The target's N-terminal methionine lay at the centre of the binding site, beside a mostly hydrophobic set of strands. The target was a EutN/CcmL family microcompartment protein from Photobacterium sanguinicancri, possibly a single domain of it, and the binder was an antibody Fv. Structures and outcomes were computed rather than measured, with each effect read from a comparison of predicted interfaces.

Target sequence: MILATVTGRVVATQKSDELRGFNLLLVTALGDDLEPVKDRTYVAVDCVGAGVNDHVLVEEYFALHKQEYKAMSIVGIVEKIHQGR

Starting design: VH: DVQLQESGPSLVKPSQTLSLTCSVTGDSITNDAWSWIRKFPGNRLEYMGYVITKRYTYYNPSLKSRISITRDTSKNQYYLDLNSVTTEDTATYYCANGGLLYWGQGTLVTVSA VL: DIVLTQSPATLSVTPGNSVSLSCRASQSVMMLLHWYQQKSHESPRLLIKAANERNSGIPSRFSGSGSGTDFTLSINSVETEDFGMYFCQQLFGGRPTFGGGTKLEIK

Structure prediction before any mutation:
């Protein structure tokens, strides 16, 4: 389970049968400094109704076992982090 | 493969702080969330909490006034501190990753006078 | 917090018979429900993740079904090695909880 930020939405006119009916978001991992980690962006199934710029908890999701898709699951939305005090 | 090992005392007196260490090998602790779970006599499991970064932890509401979970990335270890223990805190304590795929062997901690 | 209610608390079965274990959530957890087996003196072992996906190395006699609030673990043709405790666990909202467990024992 990792901490990430939602950086975009996935919109496709055709999805594989395994992705059909899922709400898909792009998430970028956050490092220990809470900054986005370059080139650590994943497709995630949104299980919780997250939006762009939300801080989210992401876990590996294996709904796509027979496909080459690497999908993760957004399992929670992190409450606002109090800034630099 | 990821391996986890609990260490700490097996006997703690009431009102003291229970302190445990989990040593993680086979992966960096910066790559996952890290959890503590306990099993009571009578086979009930309780999810105690997890740590991801120094700025984000989750604690079970039943424990949140007494629990602290921290990590040391230089040692690849994370820790449980449970304050003001009673005999009801007697349990087997497990460390595990956030997805609960990898588990330590567990350590029995008895709280008694 | 999301309460997971497992039933029955104890299930006695003759090896070779099939069984179903129930887990009910107090609110929807979508597919974010996992099943664990714990035998005496062992750590819990992940059986089923995301309601219906067998973990690597888990025998095909184990299967999971359900979504939302009602979940089932099925064991076809129970073997003697299957006796022990079974727990459901949910991860919805990043606030995990366990069910109370079902003990599977020999009849």
């Amino acid at each position: 389970m990792i901490l990430a930020t939602v950086t975009g939405r996935v919109v496709a006119t055709q999805k594989s049968d395994e992705l059909r009916g899922f709400n898909l978001l792009l998430v970028t991992a956050l490092g220990d400094d809470l900054e986005p980690v370059k080139d650590r962006t994943y497709v995630a199934v949104d299980c919780v109704g997250a939006g762009v710029n939300d801080h989210v908890l992401v876990e590996e999701y294996f709904a796509l076992h027979k496909q080459e898709y690497k999908a993760m699951s957004i399992v929670g939305i992190v409450e606002k982090i109090h800034q630099g005090r | 493969d990821v391996q986890l090992q609990e260490s700490g005392p097996s006997l703690v007196k009431p009102s003291q702080t229970l302190s445990l260490t989990c040593s993680v090998t086979g992966d960096s602790i910066t790559n996952d969330a890290w959890s503590w779970i306990r099993k009571f006599p009578g086979n009930r499991l309780e999810y105690m909490g997890y740590v991801i970064t120094k700025r984000y932890t989750y604690y079970n509401p039943s424990l949140k006034s007494r629990i602290s979970i921290t990590r040391d990335t230089s040692k690849n270890q994370y820790y449980l501190d449970l304050n003001s223990v009673t005999t009801e805190d007697t349990a087997t304590y497990y460390c595990a990753n956030g997805g609960l795929l990898y588990w330590g062997q567990g350590t029995l901690v008895t709280v008694s006078a | 917090d999301i309460v997971l209610t497992q039933s029955p608390a104890t299930l006695s079965v003759t090896p070779g018979n099939s069984v179903s274990l129930s887990c009910r959530a107090s609110q929807s957890v979508m597919m974010l429900l996992h099943w664990y087996q714990q035998k005496s003196h062992e750590s819990p072992r992940l059986l089923i993740k995301a309601a219906n996906e067998r973990n690597s190395g888990i025998p095909s006699r184990f299967s999971g079904s359900g979504s939302g609030t009602d979940f089932t673990l099925s064991i076809n043709s129970v073997e003697t090695e299957d006796f022990g405790m079974y727990f459901c666990q949910q991860l919805f909202g990043g606030r995990p909880t366990f069910g109370g467990g079902t003990k599977l024992e020999i009849k």

Heavy- and light-chain residues carry the prefixes H: and L:, target residues carry none, and numbering is sequential along each chain. At the start, H:D32 and H:A33 hydrogen-bonded to the M1 backbone, H:R71 formed a salt bridge with target D32, and L:G93 and L:G94 made backbone hydrogen bonds with V75. Each round was compared with the working design, the best so far, and its replacements were kept only if it came out ahead.

## Round 1

Together, H:D32M, H:Y50I and L:F92V were predicted to impair binding. In CDR-H1, methionine could not reproduce the aspartate's hydrogen bond to the M1 backbone. The smaller isoleucine in CDR-H2 only grazed M1, and the valine in CDR-L3 no longer reached V48. Any of these losses could have contributed.

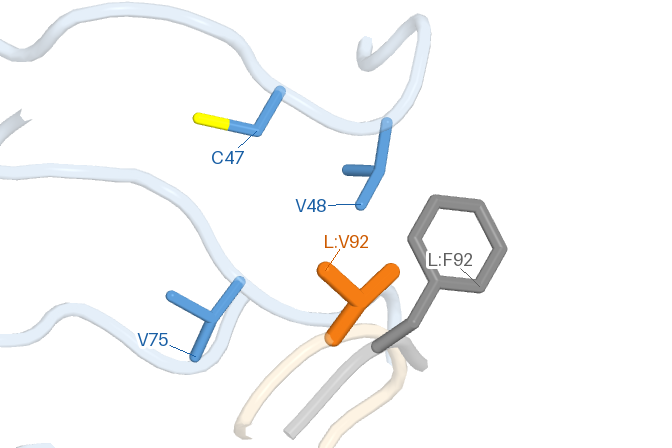
L:F92V near C47, V48 and V75, with the old side chain gray, the new one orange and target residues blue. Only one of the repeated predictions is pictured each time, with dashes for its possible hydrogen bonds; a bond that most other predictions lack is treated as absent in the text.

## Round 2

H:Y50S alone came out behind in the prediction. The tyrosine had rested against M1, whereas serine made no consistent contact. The pose shifted, separating H:Y56 from L57 and L:F92 from V48, which suggested that the large ring helped to seat the whole Fv.

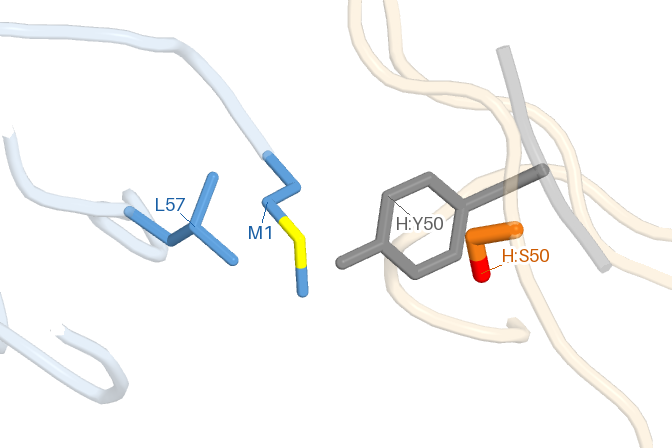
H:Y50S with target residues M1 and L57.

## Round 3

With H:Y56F, L:L32F and L:G94S, the Fv was less likely to bind, by the model. Both phenylalanines kept the earlier contacts, H:F56 adding L3 and L:F32 adding S73. However, L:S94 lacked the glycine's backbone hydrogen bond to V75, and L:L91 also left that valine. The wider aromatic contacts may not have offset this loosening of CDR-L3.

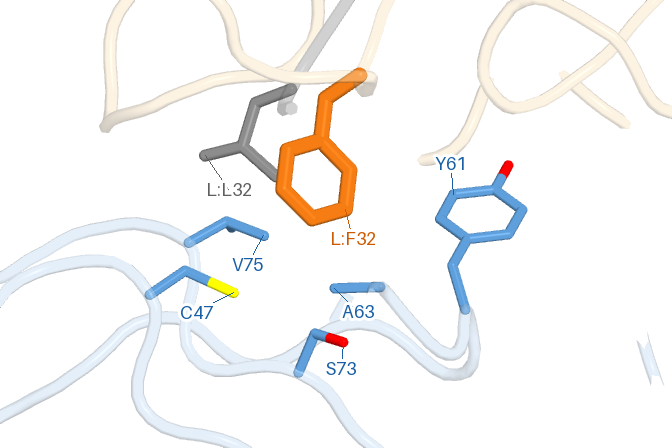
L:L32F among C47, Y61, S73 and V75.

## Round 4

L:M30S was predicted to improve binding and entered the working design. This CDR-L1 position only brushed C47, whether as methionine or serine, so its contacts did not explain the gain.

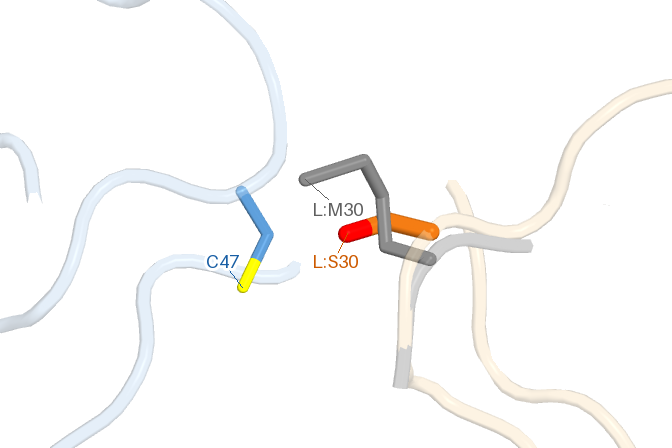
L:M30S beside C47.

## Round 5

The combination of H:R55E, L:L32Q and L:L91V came out far behind in the prediction. In CDR-H2, the glutamate lay against H82, whereas the arginine had met L34. Both light-chain positions held on to V75, but L:Q32 lost C47 and L:V91 lost M1. The H:G99 backbone hydrogen bond to E59 also disappeared. Thinner hydrophobic cover was one plausible cause, and placing an acid near the target's D32 and D33 was another.

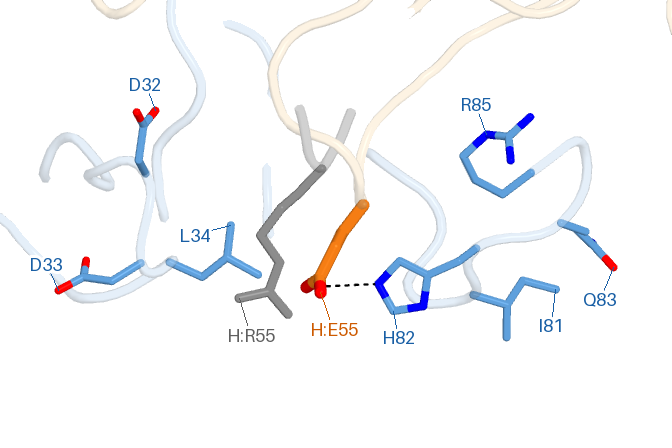
H:R55E with D32, D33, L34 and H82.

## Round 6

H:Y56K, L:L32Y and L:G94I were predicted to impair binding severely. The model could not place the Fv reliably, so the new contacts were unknown. The replacements put a charge where tyrosine had covered L57 and V78, a bulky ring where leucine had met C47 and V75, and a branched side chain where glycine had lain lightly along L57, V75 and G76. Their effects could not be separated.

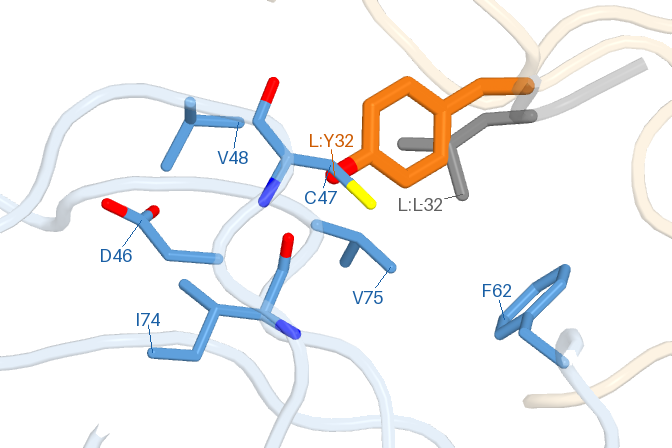
L:L32Y laid onto the earlier design's pose, near C47, V48, F62 and V75.

## Round 7

Introducing L:L91V and L:F92S left the Fv less likely to bind, by the model. The valine kept V75 but exchanged M1 for E59, and the H:G99 hydrogen bond to E59 was lost. Serine gave up the ring's contact with V48, as valine had in round 1, consistent with a need for a large side chain at L:92.

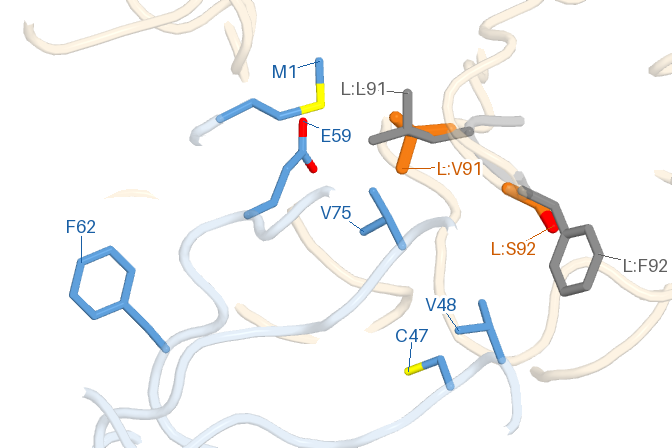
L:L91V and L:F92S with M1, V48, E59 and V75.

## Round 8

On its own, L:G94P came out far behind in the prediction. The glycine's light contacts with L57, V75 and G76 gave way to equally light ones with L57 and I77, too modest a change to explain the result. Proline restricts the backbone and has no amide hydrogen, so it probably disturbed the way CDR-L3 ran alongside the target strand.

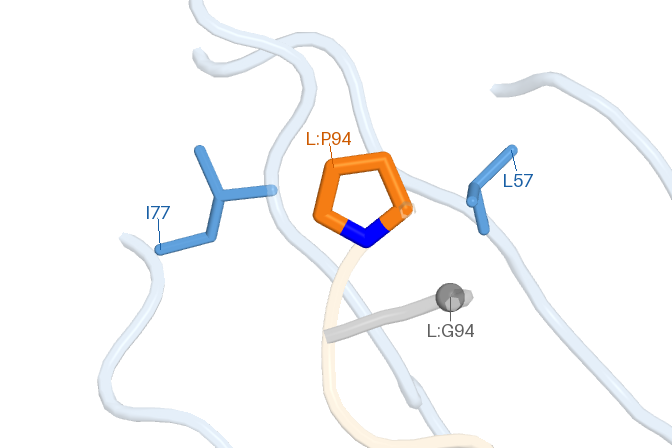
L:G94P next to L57 and I77.

## Round 9

L:L32F, L:L91M and L:G94W made the Fv much less likely to bind, by the model. No dependable arrangement of the complex emerged. All three original residues had bordered V75, and crowding there was a reasonable guess, particularly with tryptophan in place of glycine.

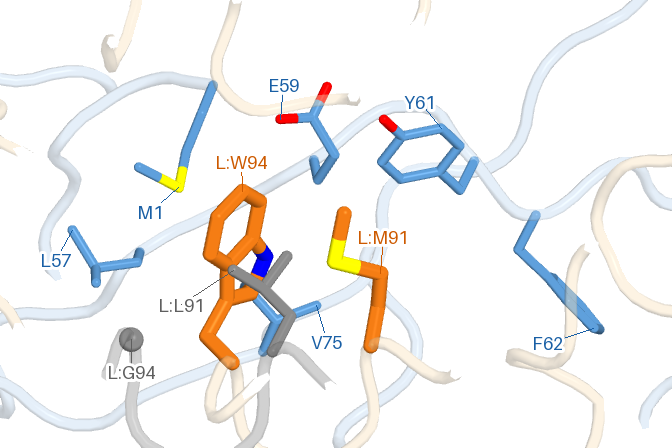
L:G94W and L:L91M with M1, L57, E59 and V75.

## Round 10

The prediction put H:D32Y, H:G99L and L:S30W behind the working design. Each larger side chain found a surface: H:Y32 met I2, H:L99 in CDR-H3 met E59, and L:W30 met V45 and C47. The hydrogen bonds from H:D32 to M1 and from H:G99 to E59 were lost, however, as was a contact between L:H34 and Y61. The added bulk apparently did not compensate, even though an acid near E59 had been removed.

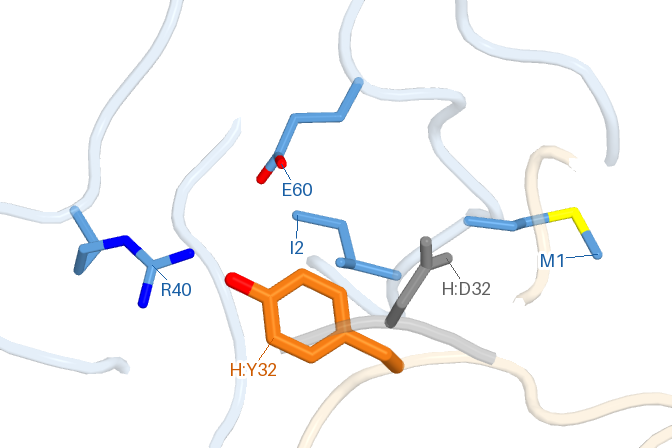
H:D32Y near M1, I2 and E60.

## Round 11

H:Y56L, H:G99N and L:L91I left predicted binding about the same and were not kept. H:L56 retained V78 and traded L57 for L3, while L:I91 retained V75 and traded M1 for Y61. H:N99 still touched E59, without the backbone hydrogen bond. The two hydrophobic positions seemed to tolerate other nonpolar shapes, although gains and losses may have cancelled.

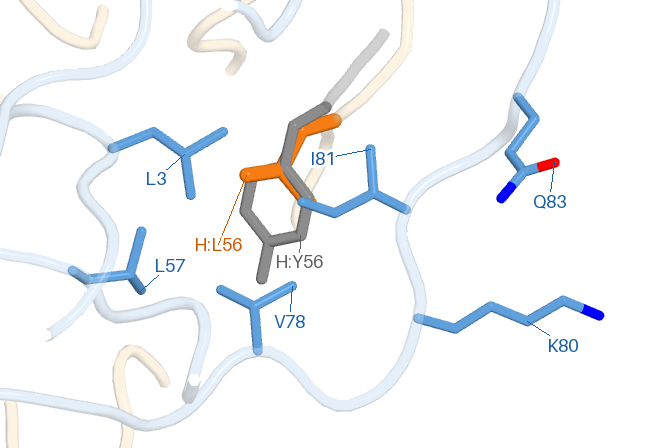
H:Y56L with L3, L57 and V78.

## Round 12

H:R55L came out level in the prediction. Leucine preserved the contact with L34 and added I81, H82 and Q83, while H:T53 left target D32 and H:G99 lost its hydrogen bond to E59. The arginine's positive charge therefore appeared dispensable, but the arginine stayed in the working design.

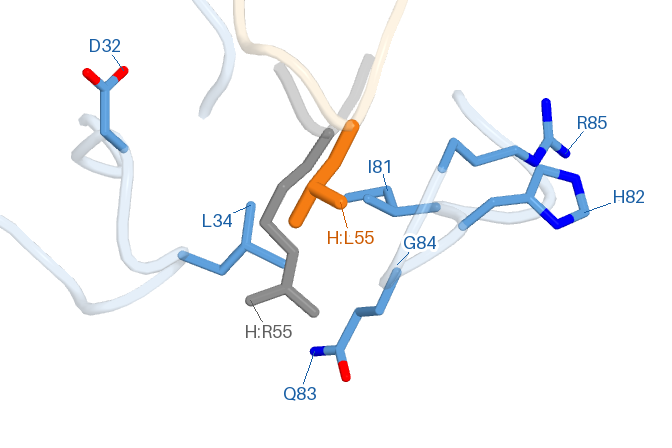
H:R55L among L34, I81, H82 and Q83.

## Round 13

By the model, H:T53L made the Fv neither more nor less likely to bind. The CDR-H2 threonine had touched target D32, whereas leucine reached L3, L30 and G31. H:K54 gained a backbone hydrogen bond to D32, but H:R55 came away from L34, so the loop seemed to have swapped contacts of similar value.

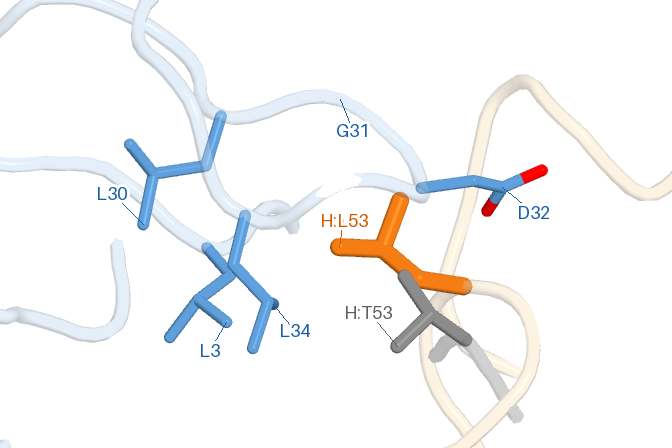
H:T53L with L3, L30, G31 and D32.

## Round 14

L:M31Y and L:E53Q together came out ahead in the prediction, and both were carried forward. The CDR-L1 methionine had only skimmed F22. Tyrosine spread across F22, V45, C47 and S73 and hydrogen-bonded to S73, suiting a hydrophobic patch with a polar rim. In CDR-L2, glutamine settled against F62 and gave up the glutamate's hydrogen bond to the A63 backbone. The tyrosine was the likelier contributor, but it was not tested alone.

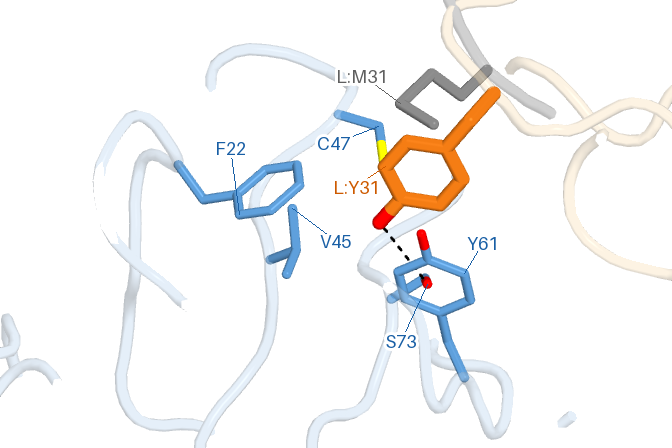
L:M31Y with F22, V45, C47 and S73.

## Round 15

H:K54Y was predicted to leave binding essentially unchanged and was dropped. The lysine had touched R85 at the target's C-terminus, and the tyrosine touched the neighbouring G84. Elsewhere, H:N97 gained a hydrogen bond to Y61 and H:R55 lost a backbone one to H82. This edge of the site showed no clear preference between the two side chains.

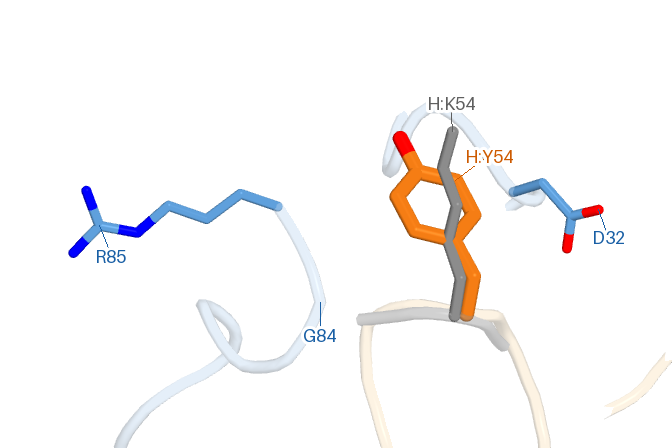
H:K54Y near D32, G84 and R85.

## Round 16

With H:G99S, L:L91F and L:F92Y, the Fv was more likely to bind, by the model, and all three joined the working design. Glycine had by then only a faint contact with E59, whereas serine lay against E59 and Y61. L:F91 bridged M1 and V75, where leucine had touched E59 and V75, and L:Y92 kept a ring on V48. CDR-H2 also adjusted: H:Y50 moved from M1 to L57, H:I52 reached I2 and H:Y58 reached I81. Fuller packing at the centre may have helped, though no single replacement could be credited.

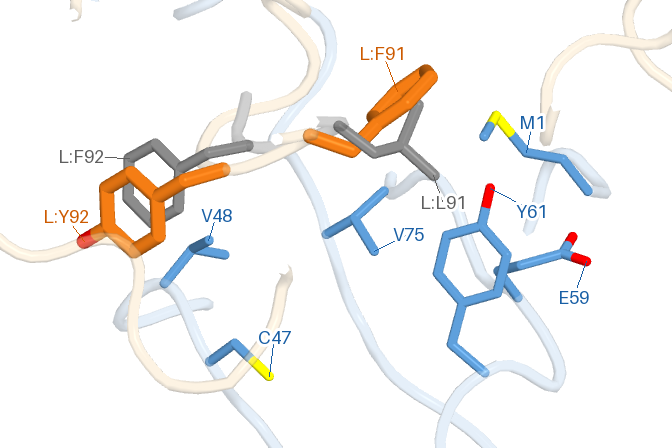
L:L91F and L:F92Y with M1, V48, E59 and V75.

## Round 17

L:Y31W with L:H34Y was predicted to impair binding sharply. Tryptophan still covered F22, V45 and C47 but lost S73 and the hydrogen bond to it, and L:F91 parted from V75. Neither histidine nor tyrosine at L:34 touched the target consistently. The missing hydroxyl at L:31 may have mattered, as may an indirect effect of the larger ring at L:34 on the neighbouring loops.

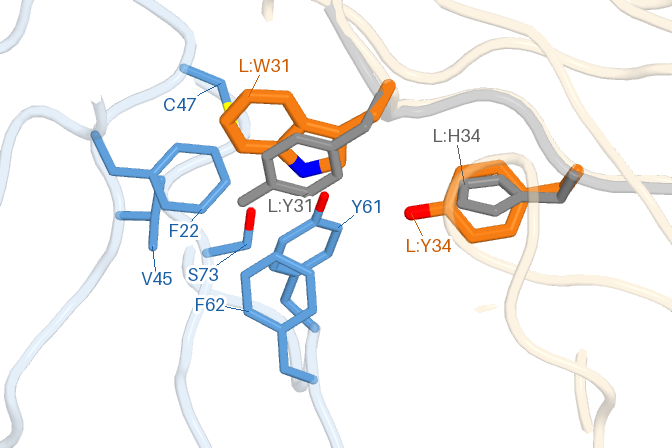
L:Y31W and L:H34Y with F22, V45, C47 and S73.

## Round 18

L:G94L came out behind in the prediction. Leucine made new contacts with L57, G76, I77 and V78, but the backbone hydrogen bond that glycine made to V75 in the working design was lost. H:S99 also left Y61, and L:R95 left G84. As with the other replacements here, a side chain probably hindered the close approach of the two backbones.

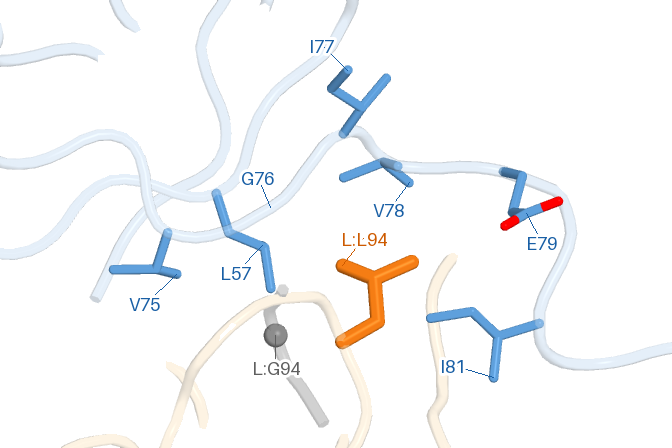
L:G94L with L57, V75, G76, I77 and V78.

## Final design and target preferences

The best design was that of round 16, which carried H:G99S, L:M30S, L:M31Y, L:E53Q, L:L91F and L:F92Y. It came out far ahead of the starting design in the prediction, with a confidently modelled interface.

Final design: VH: DVQLQESGPSLVKPSQTLSLTCSVTGDSITNDAWSWIRKFPGNRLEYMGYVITKRYTYYNPSLKSRISITRDTSKNQYYLDLNSVTTEDTATYYCANGSLLYWGQGTLVTVSA VL: DIVLTQSPATLSVTPGNSVSLSCRASQSVSYLLHWYQQKSHESPRLLIKAANQRNSGIPSRFSGSGSGTDFTLSINSVETEDFGMYFCQQFYGGRPTFGGGTKLEIK

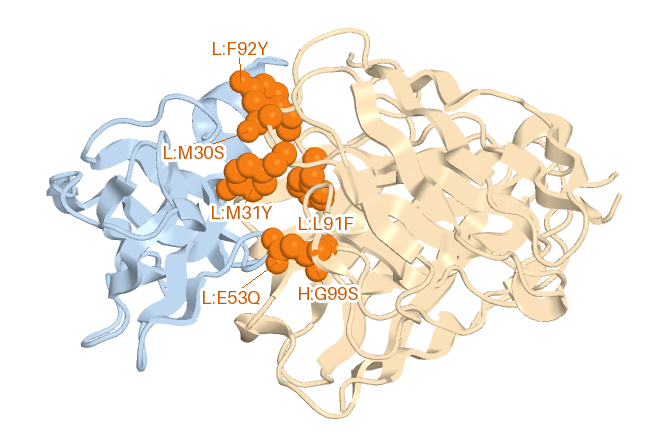
The whole final complex, with the target pale blue, the binder pale orange and side chains that differ from the start as orange spheres.

The predictions favored a binder that hydrogen-bonded to the target's backbone at M1, through H:D32 and H:A33, and at V75, through the glycines L:G93 and L:G94. The salt bridge from H:R71 to target D32 persisted but was never tested.

Around these anchors, the model favored aromatic and other hydrophobic side chains: H:Y50 on L57, H:Y56 on L3, L34 and V78, L:L32 on C47 and V75, L:F91 between M1 and V75, and a ring at L:92 on V48. Tyrosine at L:31 suited the F22 patch while hydrogen-bonding to S73, and serine suited L:30 and H:99. Several of these preferences rested on combined replacements. H:53, H:54 and H:55 each accepted a quite different side chain with no predicted gain.

The clearest things to avoid, by the model, were shrinking H:Y50 and replacing L:G94, even with a residue that added contacts. Removing H:D32, replacing L:L32, shrinking L:92, or placing an acid at H:55 or a lysine at H:56 also accompanied poorer predictions, though only in combination with other replacements.